# Sequence changes in a minibinder against a Bacillaceae response regulator receiver

The target was a response regulator receiver from Bacillaceae, possibly a single domain of the protein.

Target sequence: MKKIQSFVMTEEEMRTLSNSLEYAWKNDNTLDQLERQKVKILLRDLQSQLPAEPCAISNTLTYSEHKIFTLLLKGVTNIEIAKILYISANTVKSHTKSIYNKLGVENRVDLIIKYKNVEGL

Starting binder sequence: MYRIQFIEDKENDTLYLRFGKVGSPKVYQVSFPKKSGRSRAELRYALFMKDFLKENGAEIIEEDE

Predicted starting complex, target first:
């Protein structure tokens, strides 16, 4: 008897999942050395289906920040981001400030200009 | 669009994970036999992935066999 559960997602949702798994793996103190290698291979196989993204972005932003970063690039307003992610507008503002600081930009326009041009990596 | 499938095979006591781009003939599959315990860490991460997908409102299509 087989039970099948299927999930369909956008490329951005898949990328968010991949980043969340990698963050969890990096911070997981319960894995021994062999287990860490096995999980790393699993994660790399999953990530192979995605376009490459700049390494600095993946290593710098938290899970929550990466979700907000993706929406900022699409031109989504902070109010709409709060609605989409089911968080307060103040939380979005705090995360946005952190994103700008970590990525060395001053505002949304600078962020879009800087990272829209590297999309084809 | 991407599709991820979690397939529980009770006959073999094994979880299969399939994923790929929708419309692509290339589909990646990995298995996690529950009996051996050798894939315990990978299985835990596969289940974390499923829980994450449920919490983010991804579309769910289920088929019982």
């Amino acid at each position: 008897m087989k039970k099948i559960q299927s999930f369909v997602m956008t490329e951005e949702e898949m990328r968010t999942l991949s980043n969340s798994l990698e963050y969890a793996w990096k911070n997981d103190n319960t894995l021994d050395q062999l287990e860490r290698q096995k999980v790393k291979i699993l994660l790399r196989d999953l990530q192979s289906q995605l376009p490459a993204e700049p390494c600095a972005i993946s290593n710098t932003l938290t899970y929550s920040e990466h979700k907000i970063f993706t929406l900022l690039l699409k031109g989504v307003t902070n109010i709409e981001i709060a609605k989409i992610l089911y968080i307060s507008a103040n939380t979005v503002k705090s995360h946005t400030k952190s994103i700008y600081n970590k990525l060395g930009v001053e505002n949304r326009v600078d962020l879009i200009i800087k990272y829209k041009n590297v999309e084809g990596l | 669009m991407y599709r991820i499938q979690f397939i529980e095979d009770k006959e073999n006591d094994t979880l299969y994970l399939r994923f790929g781009k929708v419309g692509s003939p290339k589909v990646y599959q990995v298995s996690f036999p529950k009996k051996s315990g050798r894939s315990r860490a990978e299985l835990r991460y596969a289940l974390f992935m499923k829980d994450f997908l449920k919490e983010n409102g991804a579309e769910i299509i289920e088929e019982d066999e």

All structures and changes in binding were computed predictions, not laboratory measurements.

## 1. Ile61 to His

Binder Ile61, in strand 4, hydrogen-bonded through its backbone to target Ser6. Once His was introduced, the binder was predicted to be neither tighter nor weaker, and the parent sequence was retained. His61 made no stable target contact, but a backbone bond appeared between binder Ala58 and target Val8, which may have compensated.

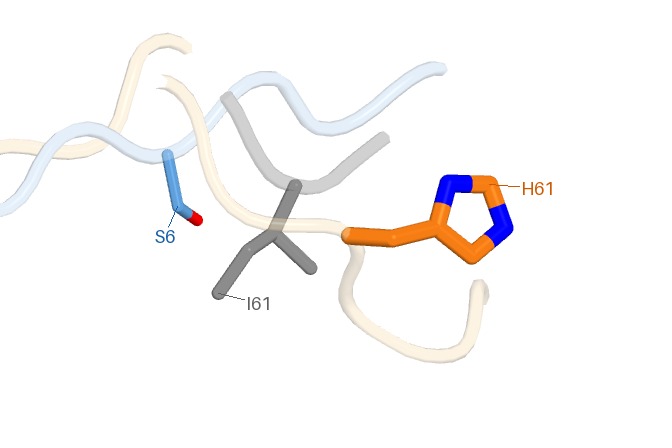
Ile61 to His beside target Ser6, with the old side chain gray, the new one orange and target residues blue. These views use one predicted model apiece and draw its polar contacts as dashes; some don't hold up in repeat predictions, and the text doesn't count them.

## 2. Lys54 to Trp

Binder Lys54, in the helix, lay against target Phe7. Predicted affinity after the change to Trp stood level with that of the parent sequence, which was kept. Trp54 only grazed target Gln5 and Phe7, so its large ring apparently found little surface to bury.

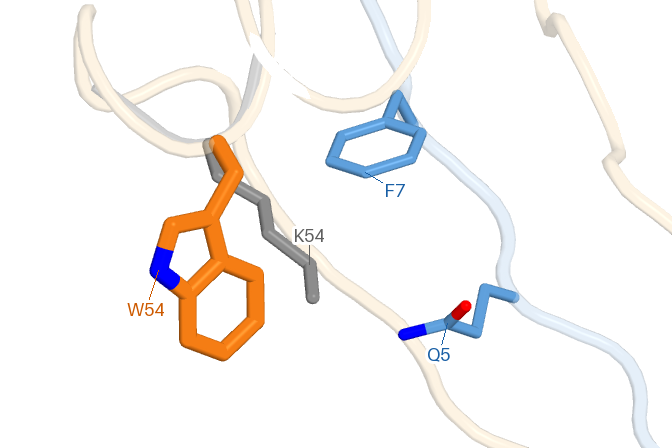
Lys54 to Trp, with target Gln5 and Phe7.

## 3. Phe6 to Trp

Binder Phe6, in strand 1, paired its backbone with target Gln5 and rested against target Phe7. Introduced into the binder, Trp conserved the predicted affinity and was not adopted. Both interactions persisted, suggesting that either aromatic ring could serve here.

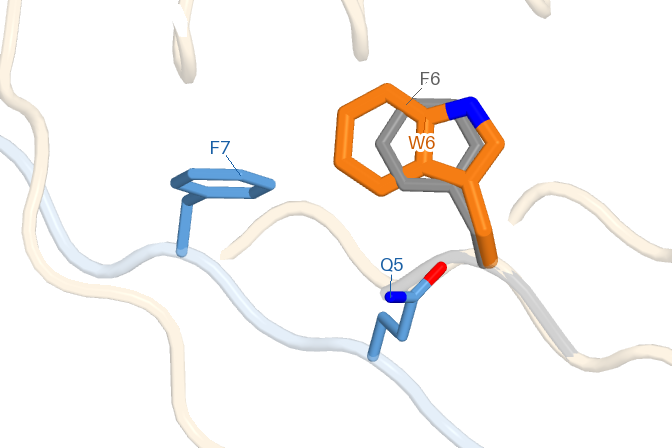
Phe6 to Trp, with target Gln5 and Phe7.

## 4. Ile4 to Tyr and Glu62 to Gln

Binder Ile4, in strand 1, made a backbone bond with target Phe7 and touched target Met9 and Met14. Binder Glu62, in strand 4, hydrogen-bonded to target Gln5. Against the parent sequence, the candidate with Tyr4 and Gln62 lost heavily on predicted binding and was discarded.

The complex could not be modelled reliably, so no new contacts could be assigned. Tyr may have been too bulky for the space beside the methionines, but the two changes were not separated.

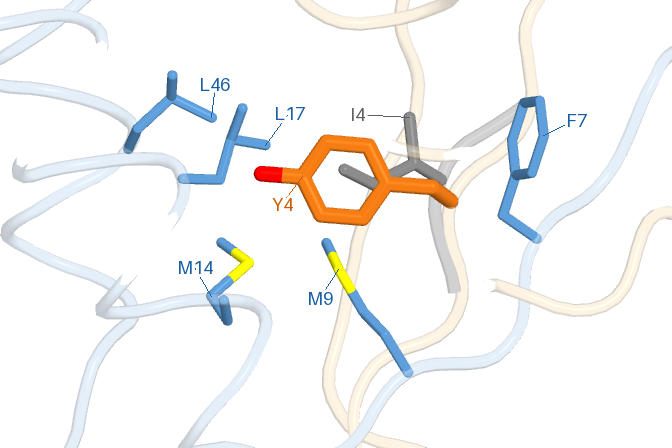
Ile4 to Tyr, with target Phe7, Met9, Met14, Leu17 and Leu46.

## 5. Ile61 to Tyr and Glu65 to Tyr

In strand 4, binder Ile61 was backbone-bonded to target Ser6, and the terminal Glu65 touched target Lys2. Placing Tyr at both positions essentially left predicted binding as it was, and neither change was kept. Tyr61 preserved the backbone pairing with Ser6, while Tyr65 paired with Lys2 and contacted target Ile4. Much of this contact involved the main chain, which may explain why two added rings brought no benefit.

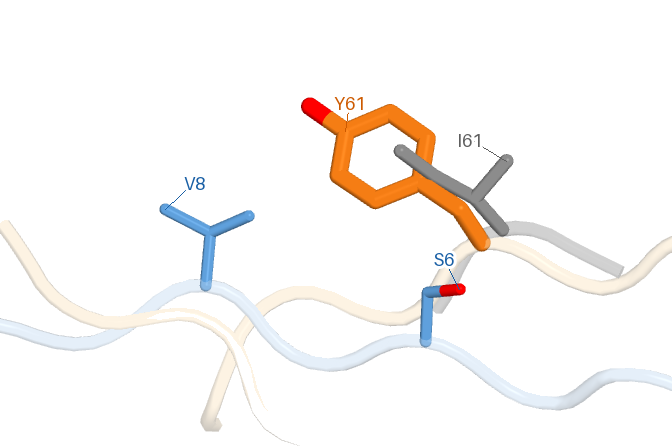
Ile61 to Tyr, with target Ser6 and Val8.

## 6. Ile61 to Leu

Binder Ile61, whose backbone bonded to target Ser6, was replaced by its isomer Leu. The candidate was classified as affinity-neutral in the prediction, and the parent sequence stood. Leu61 still paired with Ser6. Taken with His and Tyr, this suggested that the side chain at position 61 mattered little.

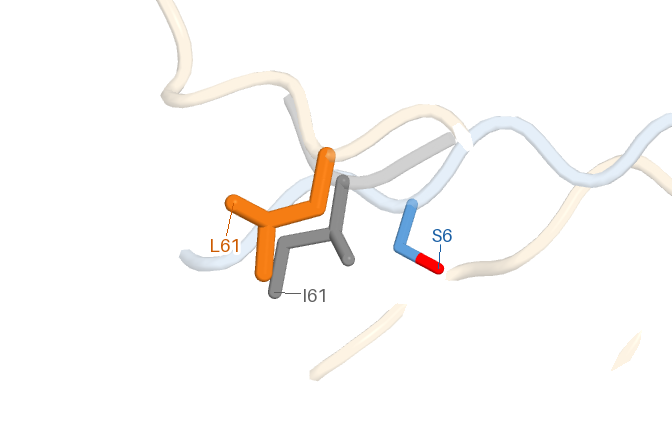
Ile61 to Leu, with target Ser6.

## 7. Glu42 to Leu and Glu65 to Gln

Binder Glu42, in the helix, lay against target Lys38 and Val39, and binder Glu65 touched target Lys2. Once Leu42 and Gln65 were introduced, modelled binding became neither tighter nor weaker, and both were set aside. Leu42 met the same two residues, and Gln65 paired its backbone with Lys2. Neither glutamate had formed a salt bridge with the target, which may be why their charges were dispensable.

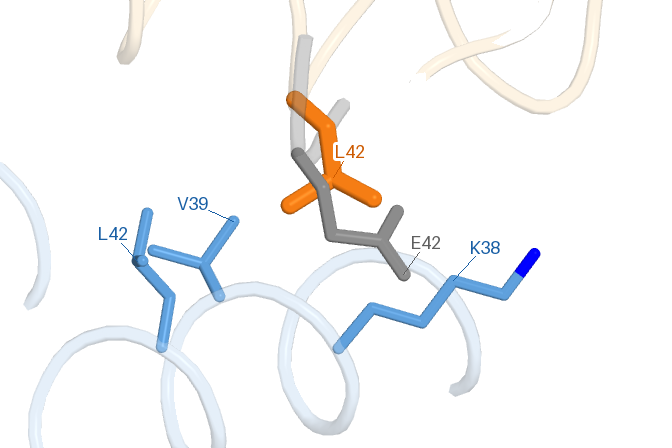
Glu42 to Leu, with target Lys38, Val39 and Leu42.

## 8. Phe6 to Met and Glu62 to Arg

Binder Phe6 contacted target Phe7 and paired with the backbone of target Gln5, a residue to which binder Glu62 also hydrogen-bonded. Predicted affinity with Met6 and Arg62 stood below that of the parent sequence, and the candidate was dropped.

Met6 kept the backbone pairing but no longer reached Phe7, and Arg62 touched Gln5 without bonding to it. Binder Lys50 and Ala58 also lost contact with Phe7. Poorer coverage of that ring or the missing hydrogen bond could each have been responsible.

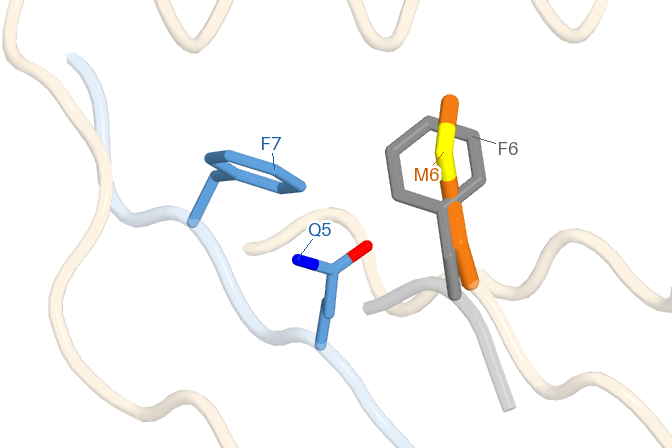
Phe6 to Met, with target Gln5 and Phe7.

## 9. Ala58 to Val

Binder Ala58, in the loop after the helix, touched target Phe7. Introduced into the binder, Val improved the predicted affinity, and this candidate became the parent sequence.

Val58 contacted target Met9 as well as Phe7, so its two extra methyl groups probably covered more of this nonpolar patch. A salt bridge also appeared elsewhere, between binder Arg40 and target Glu35, although its contribution was unclear.

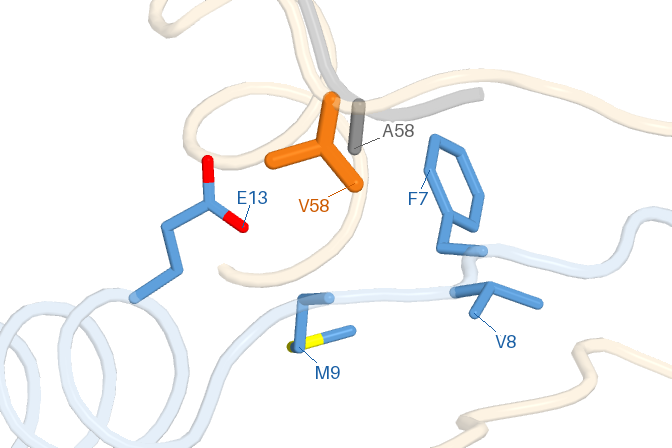
Ala58 to Val, with target Phe7, Val8, Met9 and Glu13.

## 10. Ile4 to Val

Binder Ile4 sat against target Met9 and Met14 and was backbone-bonded to target Phe7. Against the new parent sequence, the Val candidate lost on predicted binding and was not kept.

Val4 touched the same residues, but being one carbon smaller it may have filled the site less completely. Binder Arg40 lost its salt bridge, and binder Arg38 its backbone bond to target Lys38.

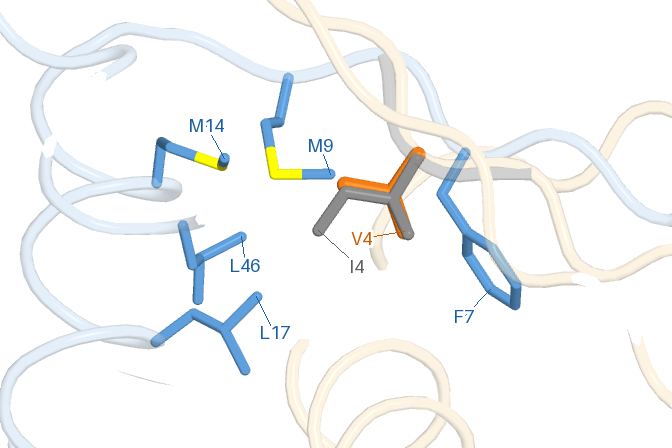
Ile4 to Val, with target Phe7, Met9, Met14, Leu17 and Leu46.

## 11. Ile4 to Thr

Binder Ile4, adjoining target Phe7, Met9 and Met14, was changed to Thr, which is similarly branched but polar. The effect was to reduce predicted binding, so Ile remained. Thr4 held the backbone bond to Phe7 but lost both methionines, and the same arginine contacts disappeared as with Val. Both results pointed to a site that needed the full nonpolar bulk of Ile.

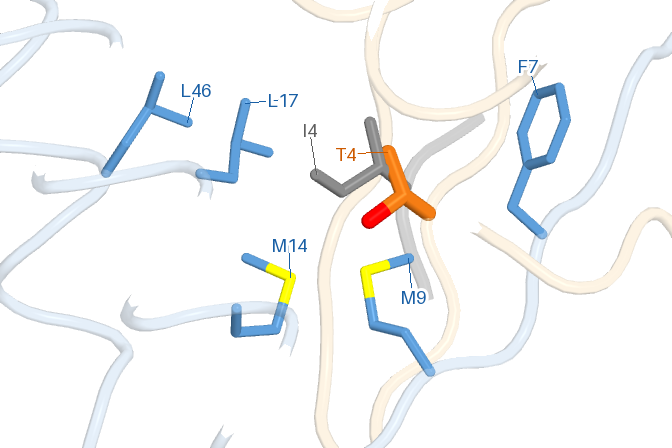
Ile4 to Thr, with target Phe7, Met9, Met14, Leu17 and Leu46.

## 12. Ala41 to Arg and Ile60 to Ser

Binder Ala41, in the helix, touched target Glu35, and binder Ile60, in strand 4, touched target Phe7. The candidate carrying Arg41 and Ser60 was classed as neutral for predicted affinity and was not carried forward.

Arg41 formed salt bridges with target Asp32 and Glu35 and bonded to the backbone of target Thr30, while binder Arg40 lost its bridge to Glu35. Ser60 stayed beside Phe7 and hydrogen-bonded to target Gln5. The new polar bonds may have barely repaid the cost of displacing water, or the two changes may have offset each other.

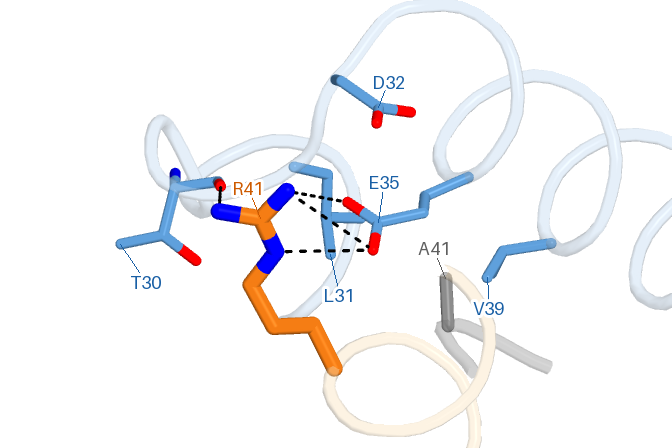
Ala41 to Arg, with target Thr30, Leu31, Asp32, Glu35 and Val39.

## 13. Leu53 to Ile

Binder Leu53, in the helix, nestled against target Phe7, Met9 and Leu17. Once Ile was introduced, the binder was predicted to be weaker, and Leu was retained. Ile53 reached the same residues, so its contacts did not explain the decline. Branching next to the backbone suits helices less well and may have disturbed the fit.

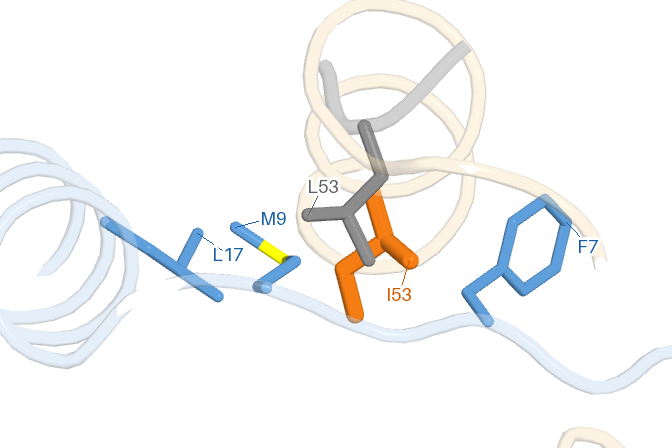
Leu53 to Ile, with target Phe7, Met9 and Leu17 and the old binder superposed on the new pose.

## 14. Phe19 to Glu

Binder Phe19, in strand 2, lay against Asp45, Leu46 and Gln49 on a target helix. Computed affinity after the change to Glu fell below that of the parent sequence, which was kept. Glu19 touched target Met14 and Gln49 but neither Asp45 nor Leu46. A carboxylate was probably a poor substitute for a ring beside a leucine and an acidic residue.

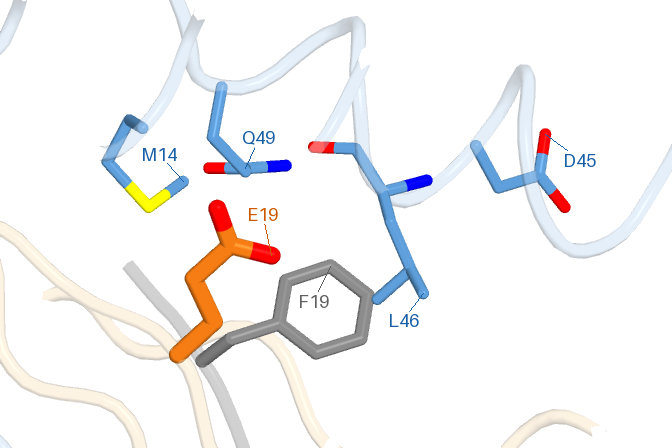
Phe19 to Glu, with target Met14, Asp45, Leu46 and Gln49.

## 15. Phe6 to Ala

Binder Phe6 rested on target Phe7 and paired its backbone with target Gln5. Introduced into the binder, Ala severely compromised the predicted affinity and was rejected.

Ala6 preserved the backbone bond but could not reach Phe7. Trp had kept that contact and was tolerated, whereas Met had lost it in a weaker double-change candidate. The series suggested that an aromatic ring was needed here.

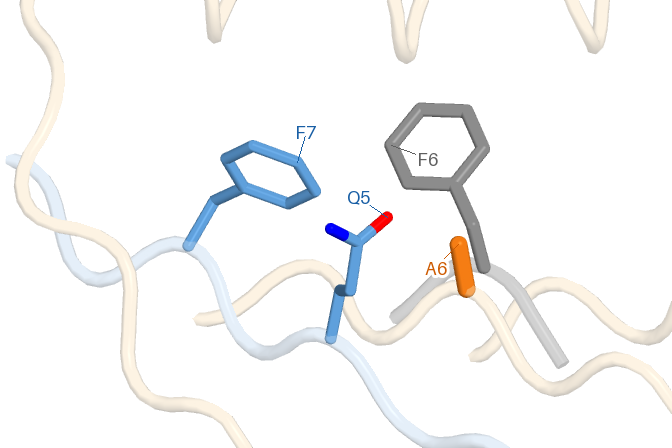
Phe6 to Ala, with target Gln5 and Phe7.

## 16. Val30 to Tyr and Glu65 to Gln

Binder Val30, in strand 3, only brushed target Leu42. In the current parent sequence, Glu65 paired its backbone with target Lys2 and touched target Ile4. The candidate with Tyr30 and Gln65 won on predicted binding and became the new parent sequence, carrying Val58 with it.

Tyr30 lay against target Leu42 and Asp45 and hydrogen-bonded to the latter, chemistry suited to a partly nonpolar, partly acidic surface. Binder Phe19 gained contact with Leu42 as binder Phe32 lost it, and binder Tyr28 bonded to target Ser48. Gln65 simply kept the contacts of Glu. The visible gains thus clustered around position 30, but neither change was tested alone.

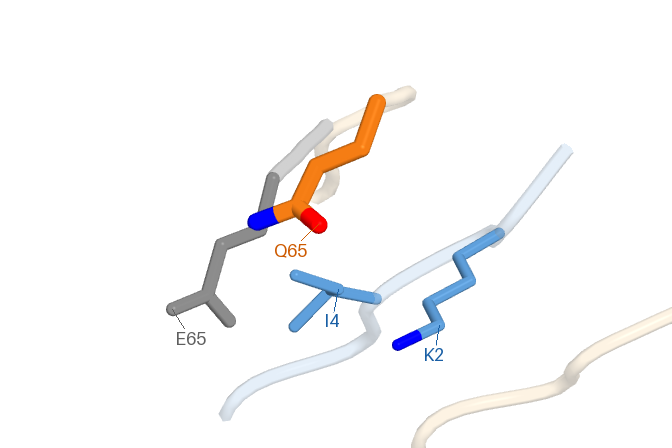
Glu65 to Gln, with target Lys2 and Ile4.

## 17. Leu53 to Gln

Binder Leu53, in contact with target Phe7, Met9 and Leu17, was changed to Gln. This sharply reduced predicted binding, and the parent sequence was retained. Gln53 no longer reached Leu17, and binder Lys50 and Lys54 lost contact with Phe7. Placing a polar amide among nonpolar side chains was probably costly.

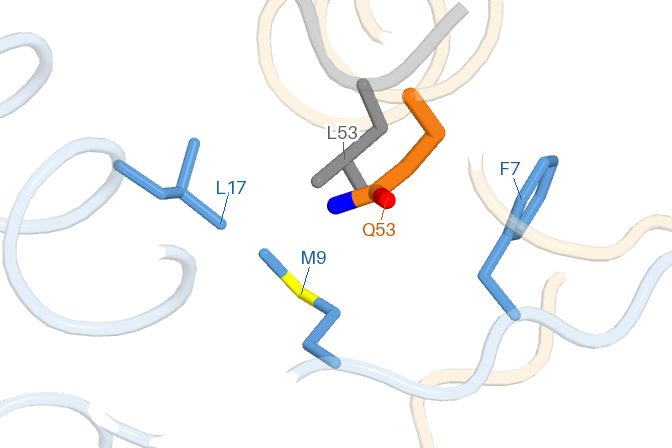
Leu53 to Gln, with target Phe7, Met9 and Leu17.

## 18. Leu53 to Ile with Tyr30 and Gln65 present

Binder Leu53, still adjoining target Phe7, Met9 and Leu17, was changed to Ile in the updated parent sequence. The prediction classified the change as strongly affinity-reducing, and it was discarded.

Ile53 again kept its partners, but binder Val58 lost Phe7, Arg40 lost its salt bridge, and Arg38 lay near the like charge of target Lys38 without its backbone bond. The contacts did not clearly explain the size of the drop. With the Gln result, it suggested that both shape and nonpolar character mattered here.

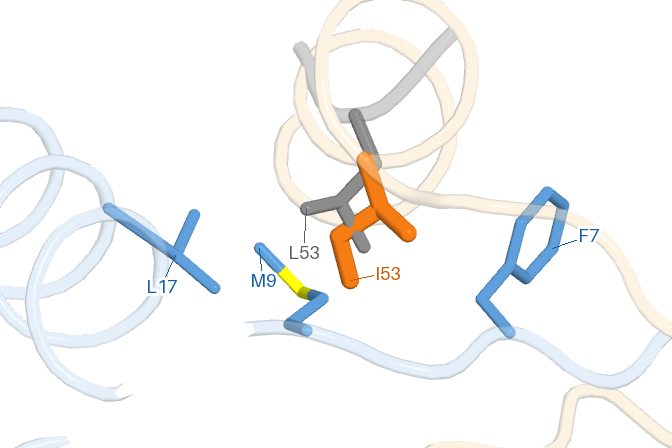
Leu53 to Ile, with target Phe7, Met9 and Leu17.

## Final design and interface preferences

The best design was candidate 16, which combined Val30 to Tyr, Ala58 to Val and Glu65 to Gln. Its interface was modelled with confidence, and its predicted binding far exceeded that of the starting binder.

Final binder sequence: MYRIQFIEDKENDTLYLRFGKVGSPKVYQYSFPKKSGRSRAELRYALFMKDFLKENGVEIIEEDQ

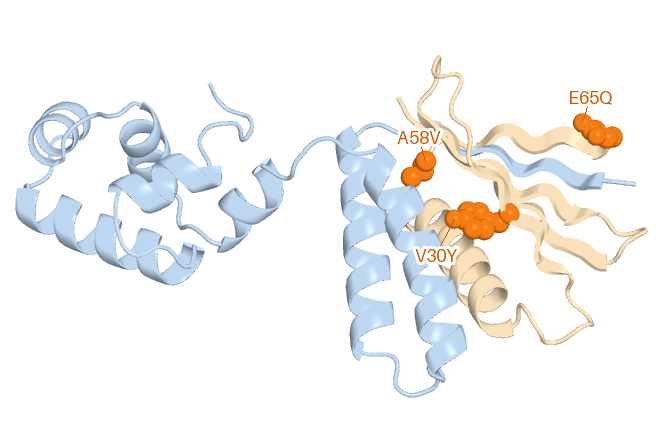
The final complex, with the target pale blue, the binder pale orange and side chains differing from the start as orange spheres.

The predictions favored a binder that paired strands 1 and 4 with the target's N-terminal strand and covered the nonpolar surface around target Phe7, Met9, Met14 and Leu17. This called for Ile at binder position 4, an aromatic ring at 6, Leu at 53 and Val rather than Ala at 58. Along the target helix bearing Leu42, Asp45 and Leu46, they favored Phe at binder position 19 and, in combination with Gln65, Tyr at 30. Binder Tyr45, Phe48, Met49 and Phe52 also lined the interface but were not varied.

The predictions disfavored smaller or polar residues at binder position 4, loss of the ring at 6, an acid at 19, and Ile or Gln at 53. Both candidates that replaced Glu62 were also predicted to be weaker, though each carried a second change. Substitutions at 54 and 61 brought no predicted gain, nor did the extra salt bridges of Arg41 when combined with Ser60.